A leucine in one strand of YqfC, a sporulation protein from Sporosarcina, lies cradled by the CDR2 region of the nanobody examined here. Everything said below about structure and binding comes from computed predictions rather than measurements.

Target sequence: MKKLFALHPSITIDEFNSVRITGNYQLTTLTEQSVSLQTDDYALTIRGEDVTVLELTEQHVYISIIELTEVSIRHKPAEEKLYES

Starting nanobody: QVQLQESGGGLVQPGGSLRLSCAASGFTIGPYNMYWVRQAPGEGREWVSVINRSGSVTYYADSVKGRFTIARDNVKNTLYLLMDSLKSDDTAVYYCAAVRKRPDSGFAETHWGQGTQVTVSS

Predicted starting complex, target first:
Amino acid sequence: MKKLFALHPSITIDEFNSVRITGNYQLTTLTEQSVSLQTDDYALTIRGEDVTVLELTEQHVYISIIELTEVSIRHKPAEEKLYES
Amino acid sequence: QVQLQESGGGLVQPGGSLRLSCAASGFTIGPYNMYWVRQAPGEGREWVSVINRSGSVTYYADSVKGRFTIARDNVKNTLYLLMDSLKSDDTAVYYCAAVRKRPDSGFAETHWGQGTQVTVSS
């Protein structure tokens, strides 16, 4: 059965201790103090003391952060699209 | 009690293969995202791979992509890391971890394994 609906891309920061991303994404870097990922149009980096991925599906990631220090969102040029492989 | 126990490490030549296992006791891995991380001497921990609860989503560090495969068997309550084309840079202690959102609080619940040594040397 095909998936009938795709989630719209979104980034939500809740109480500065969690970040939820919906839509197409690809994790690029994961460490104890940071996570980086890309969506179709944006590159995202999150830093803190303890960065943990709590939920992970094809179109949804939920990240818990202790002592959030940085959220960086960079709009990508049109020619830097996220590729599926 | 609650425990993760890695096994399958050892000494292997460059280009060789190993299969690591991580067996859980005292809890079931089904509700958990499962991770492999590694730590080389004198270095910080490096995430190697993650697999979600159902196994439908996996991610790998660029340094191991195409060479390592994460897999889980929820019936056997065991996580695996299949390592091919091993290099000297893969020498490290490998740890597994189980992570979920706590049902009662929403904060992270993490269980760590004890580690297994992998040494790649000619």

That leucine is target L56. Binder Y35, N33 and N52 hydrogen-bond to the backbone of its strand at target V53, L54 and L56, respectively, while binder R45, W47 and Y59 meet a second stretch running from target Y25 to E32. Each mutant is made from, and compared with, the best design so far, called the template.

Consider N33S+V57T, which lowers predicted affinity. In the template, binder N33 in CDR1 bonds to the backbone of target L54, and binder V57 in CDR2 rests against target L56, T57 and E58. The mutant cannot be placed reliably on the target, and neither substitution can be blamed alone.

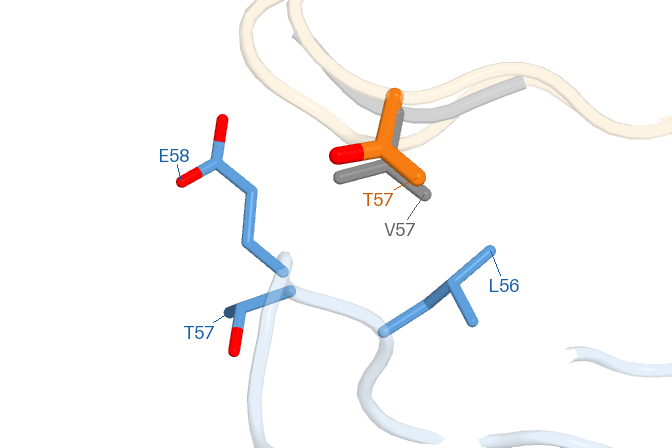
V57T laid onto the template's pose, with the old side chain gray, the new one orange and target L56, T57 and E58 blue. In every panel, a dashed line is a polar contact in that particular model; a bond that most other predictions lack is treated as absent in the text.

What K101E produces is essentially unaltered predicted binding, and the template stays. This CDR3 position keeps its contact with target L54, leaves target Y62 and trades a salt bridge to target E55 for a like-charge pairing. A new salt bridge from binder R53 to target E55 may compensate.

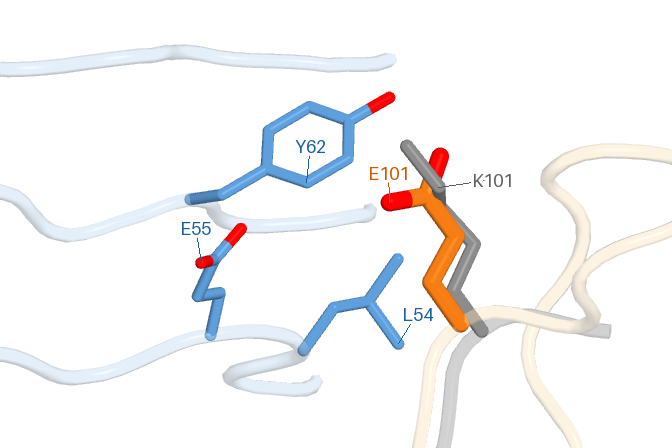
K101E beside target L54, E55 and Y62.

With V57A, binding is expected to decrease. No dependable pose emerges, but alanine probably supplies too little surface to replace the valine against target L56, T57 and E58.

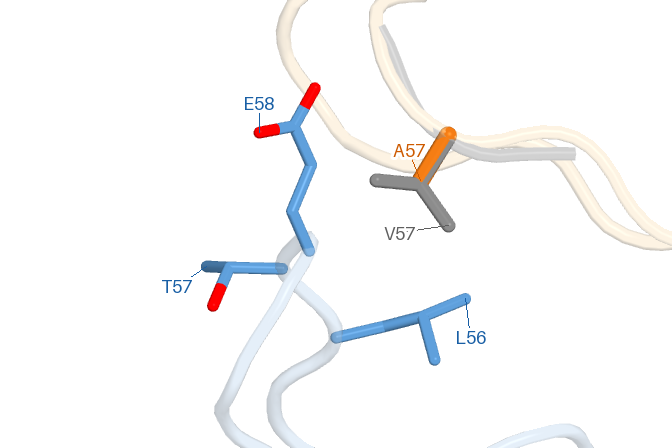
V57A laid onto the template's pose, with target L56, T57 and E58.

Consider N33I, which raises predicted affinity greatly. The hydrogen bond to the backbone of target L54 gives way to packing along target V53, L54 and E55, with smaller rearrangements elsewhere. Covering this largely nonpolar patch with a branched hydrocarbon appears to be worth more than the polar bond. The mutant becomes the template.

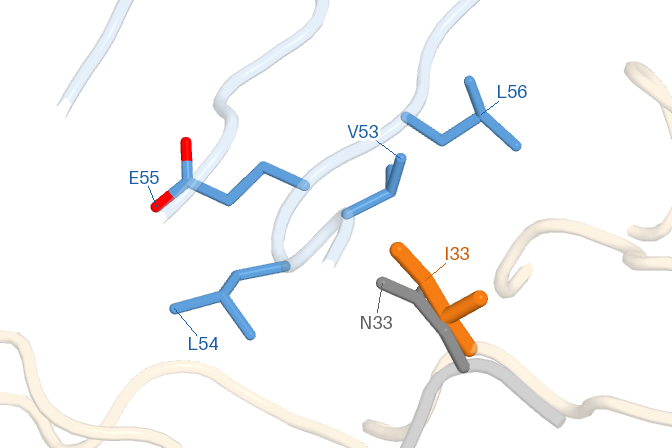
N33I beside target V53, L54, E55 and L56.

What K101Y+P103R produces is weaker predicted binding. The tyrosine lies against target L54 and Y62, as the lysine does in this template. Binder P103 in CDR3 has no lasting contact, whereas its replacement forms a salt bridge with target E55 but also approaches the positive target R20, which may offset the attraction.

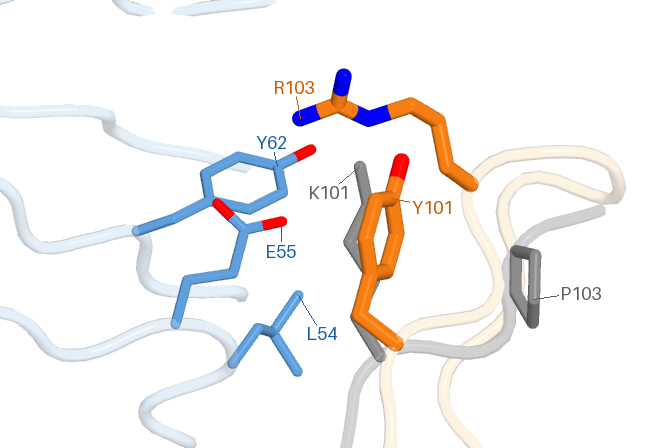
K101Y+P103R with target L54, E55 and Y62.

With K101Y alone, binding is again expected to decrease, so a loss does not require P103R. Both side chains contact target L54 and Y62, and the contacts do not explain the difference.

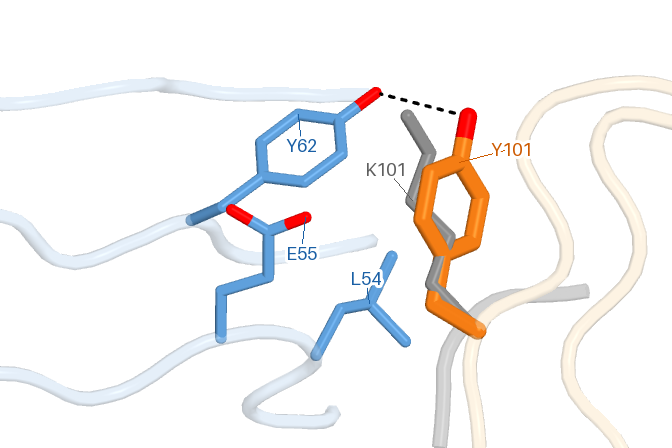
K101Y with target L54, E55 and Y62.

Consider I33L+Y59V, which lowers modelled affinity. The leucine keeps target V53 but exchanges target L54 and E55 for L56. In CDR2, the valine keeps target L27 and reaches target L56, but loses the tyrosine's packing against target T29 and L30 and its bond to the L30 backbone. Either change could be responsible.

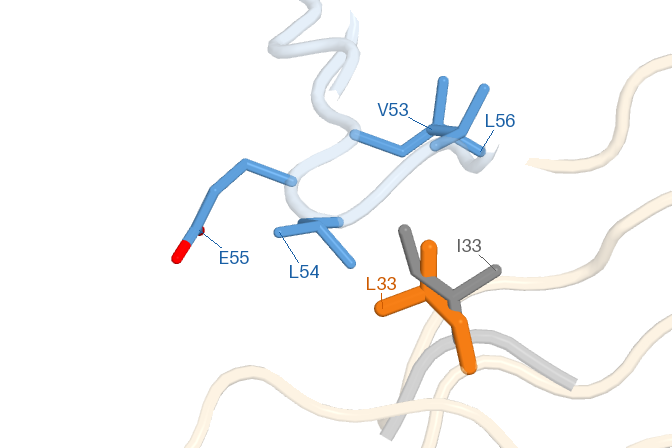
I33L beside target V53, L54, E55 and L56.

V57G+Y59H produces much weaker predicted binding, with no trustworthy pose. Glycine removes the side chain that covers target L56 to E58, and histidine offers target L27, T29 and L30 a smaller, more polar ring. Disturbing both patches together may account for the size of the loss.

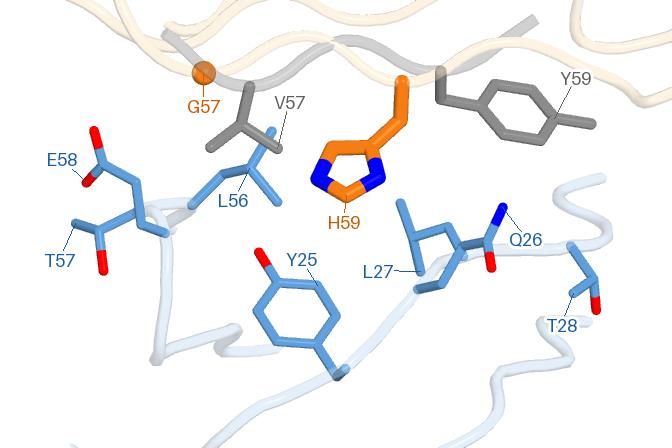
V57G+Y59H with target Y25 to T28 and L56 to E58.

Once R100Y is introduced, binding is expected to fall sharply. Binder R100 in CDR3 only grazes target L54, and the tyrosine makes no persistent contact. So small a change at the interface does not explain the result, although an effect on loop shape is possible.

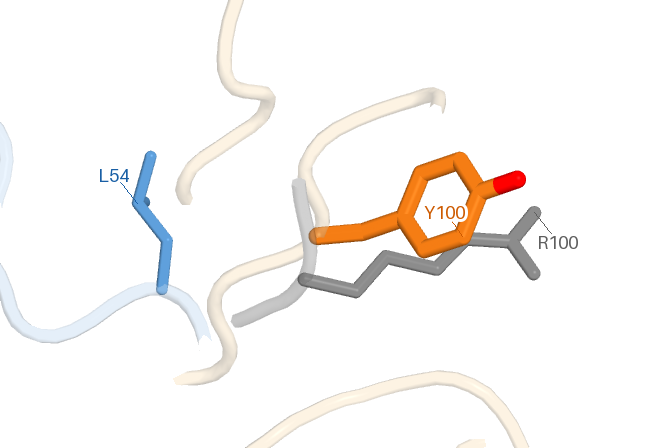
R100Y near target L54.

Consider N52I+Y59T, which lowers predicted affinity greatly and leaves the pose uncertain. In CDR2, an isoleucine side chain cannot hydrogen-bond to the backbone of target L56 as asparagine can, and threonine probably lacks the tyrosine's reach across target L27, T29 and L30. Their separate costs are unknown.

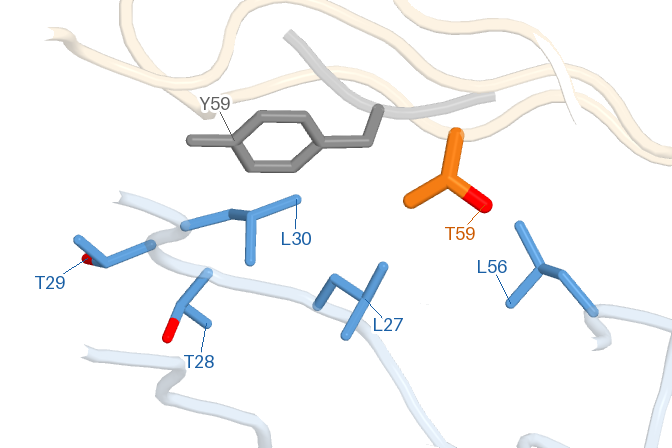
Y59T with target L27 to L30 and L56.

What S56N+Y59W produces is tighter predicted binding. Binder position 56 in CDR2 only brushes target E58, before and after. The tryptophan keeps the tyrosine's packing partners, adds target T28 and bonds to the backbone of target L27 instead of L30. Its broader ring is a plausible source of the gain, though no mutant isolates it. Both substitutions enter the template.

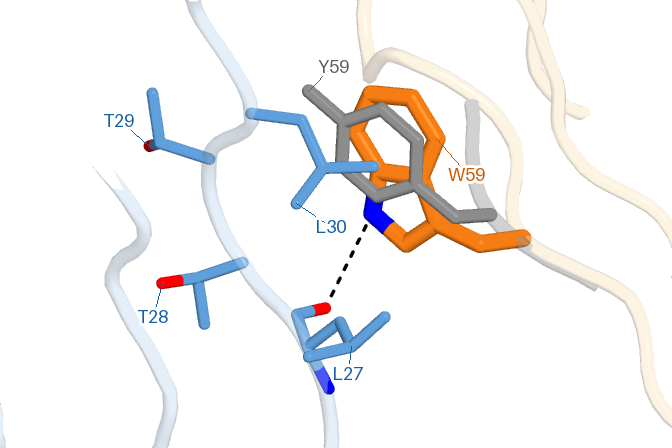
Y59W beside target L27, T28, T29 and L30.

With V99T+K101Y, binding is expected to decrease steeply. Binder V99 in CDR3 lightly touches target T52, V53 and L54, whereas threonine settles against T52 alone. Binder position 101 keeps target L54 and Y62. K101Y is unfavorable on the previous template and probably contributes here, with the polar threonine perhaps adding to the cost.

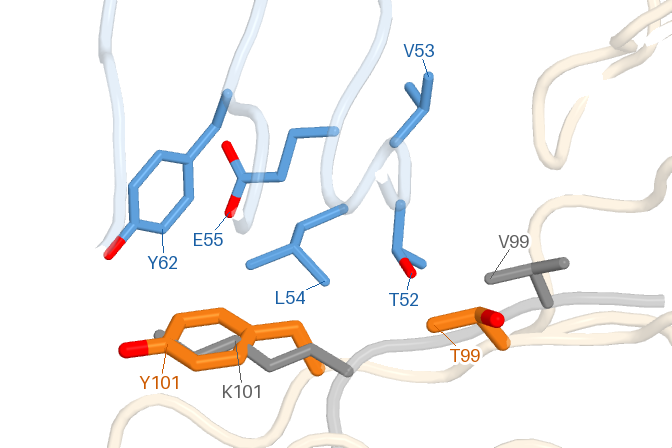
V99T+K101Y with target T52 to E55 and Y62.

Consider K101R+G106Y, which raises predicted affinity. The arginine retains target L54 and Y62 and adds a salt bridge to target E55, despite lying near target R20. Binder G106 in CDR3 only skims target L54 and S64. The tyrosine instead lies against target D14, E15 and N17, hydrogen-bonds to the two acidic residues and makes backbone hydrogen bonds with target Y62 and S64. Binder F107 also gains target N17. The wider footprint and the salt bridge may both help, and the pair is carried forward.

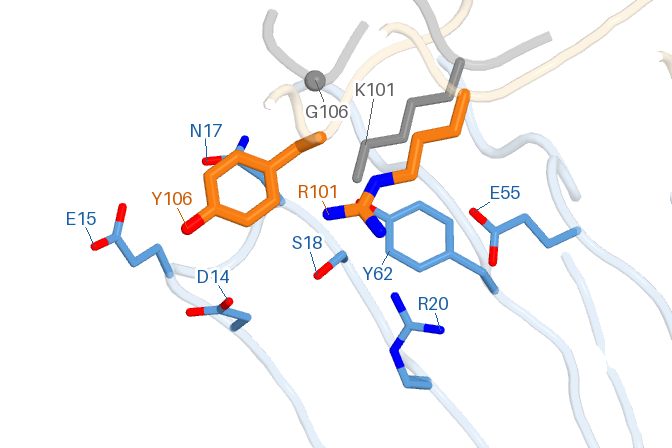
K101R+G106Y with target D14, E15, N17, S18, R20, E55 and Y62.

F107G produces weaker modelled binding. The CDR3 phenylalanine rests against target N17 and I66, while glycine scarcely reaches target L54. Binder R101 gains a hydrogen bond to target Y62, but binder Y106 loses its own, suggesting that the ring both covers the target and steadies its neighbor.

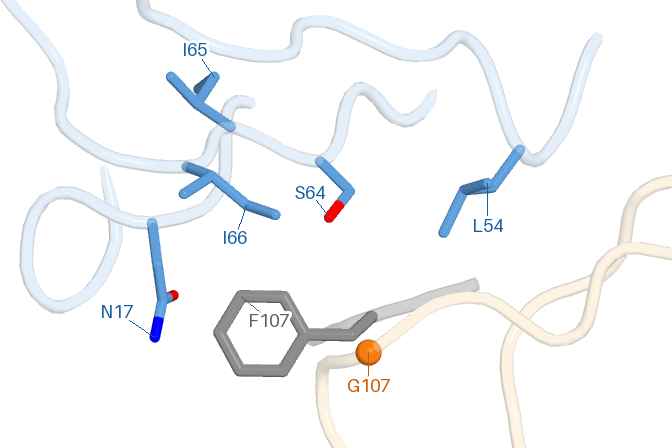
F107G with target N17, L54, S64, I65 and I66.

Once V57A is made in the current template, binding is expected to drop greatly. Alanine still meets target L56 and T57 but no longer E58. The backbone bonds from binder W59 to target T28 and from binder Y106 to target Y62 also disappear, so the valine may help seat the wider interface.

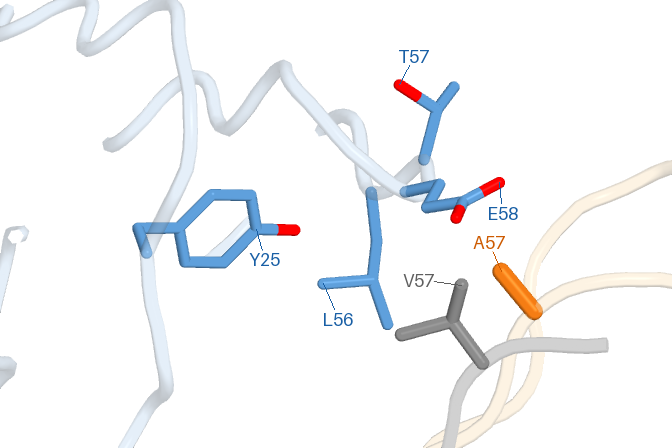
V57A with target Y25, L56, T57 and E58.

Consider R101P, which lowers predicted affinity. Proline keeps target L54 but gives up target Y62 and the salt bridge to target E55. Binder Y106 also leaves target D14, and binder W59 loses its bond to target T28, perhaps because a constrained CDR3 shifts the fit.

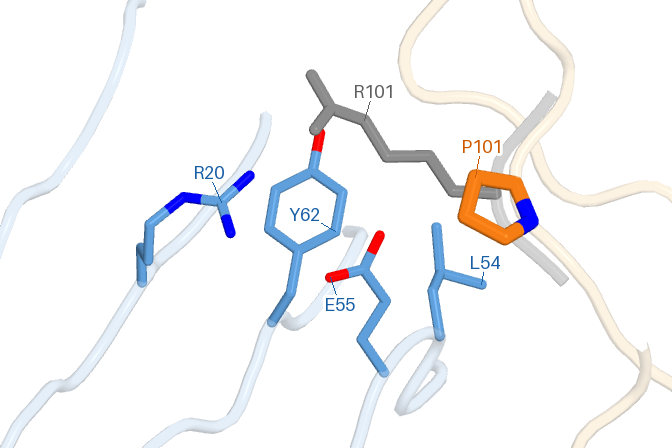
R101P with target R20, L54, E55 and Y62.

What W59V+R100V produces is far weaker predicted binding. Valine at binder position 59 abandons target L27 to L30 and touches only target L56, while binder position 100 loses its faint contact with target L54. Removal of the large ring is the more visible cause, but the result for R100Y suggests that losing the arginine may matter too.

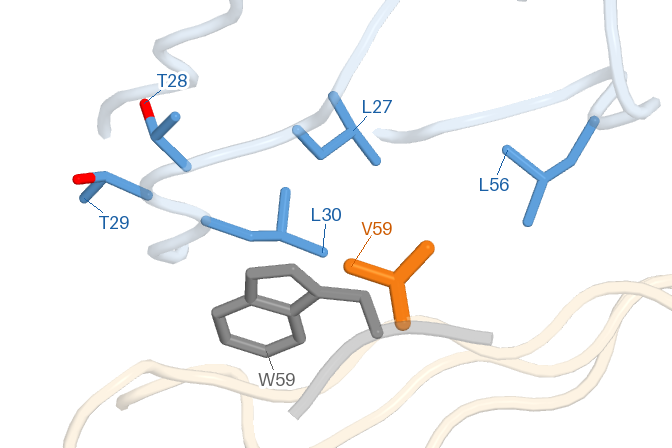
W59V with target L27 to L30 and L56.

The best design overall carries N33I+S56N+Y59W+K101R+G106Y. It is predicted to bind far better than the starting nanobody, and its interface is modelled with confidence.

Final nanobody: QVQLQESGGGLVQPGGSLRLSCAASGFTIGPYIMYWVRQAPGEGREWVSVINRSGNVTWYADSVKGRFTIARDNVKNTLYLLMDSLKSDDTAVYYCAAVRRRPDSYFAETHWGQGTQVTVSS

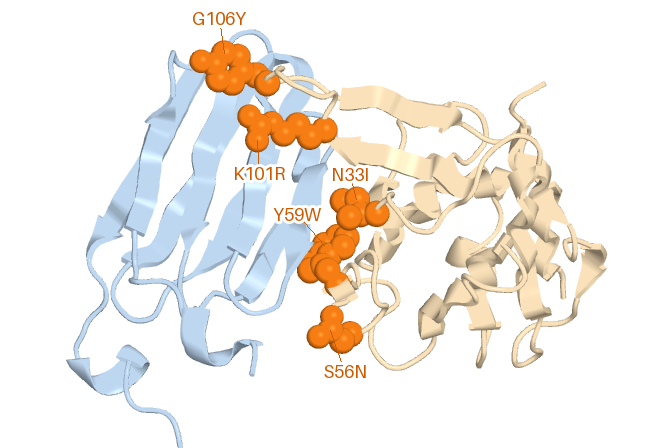
The final complex, with the target pale blue, the binder pale orange and the side chains that differ from the start as orange spheres.

The predictions favor a binder that covers target V53 to E58 with branched nonpolar side chains, isoleucine at binder position 33 and valine at 57, while binder Y35 and N52 bond to the target backbone. They favor a large aromatic at binder position 59, with tryptophan spanning target L27 to L30 next to the framework contacts of binder W47 and R45. In CDR3, the preferred combination is arginine at 101 facing target E55, tyrosine at 106 reaching target D14 and E15, and phenylalanine at 107 over target N17 and I66. They disfavor shrinking binder positions 57 or 107, placing tyrosine or proline at 101, and replacing R100 despite its slight contact. Smaller residues at binder position 59 also fare poorly, although that evidence comes entirely from paired substitutions.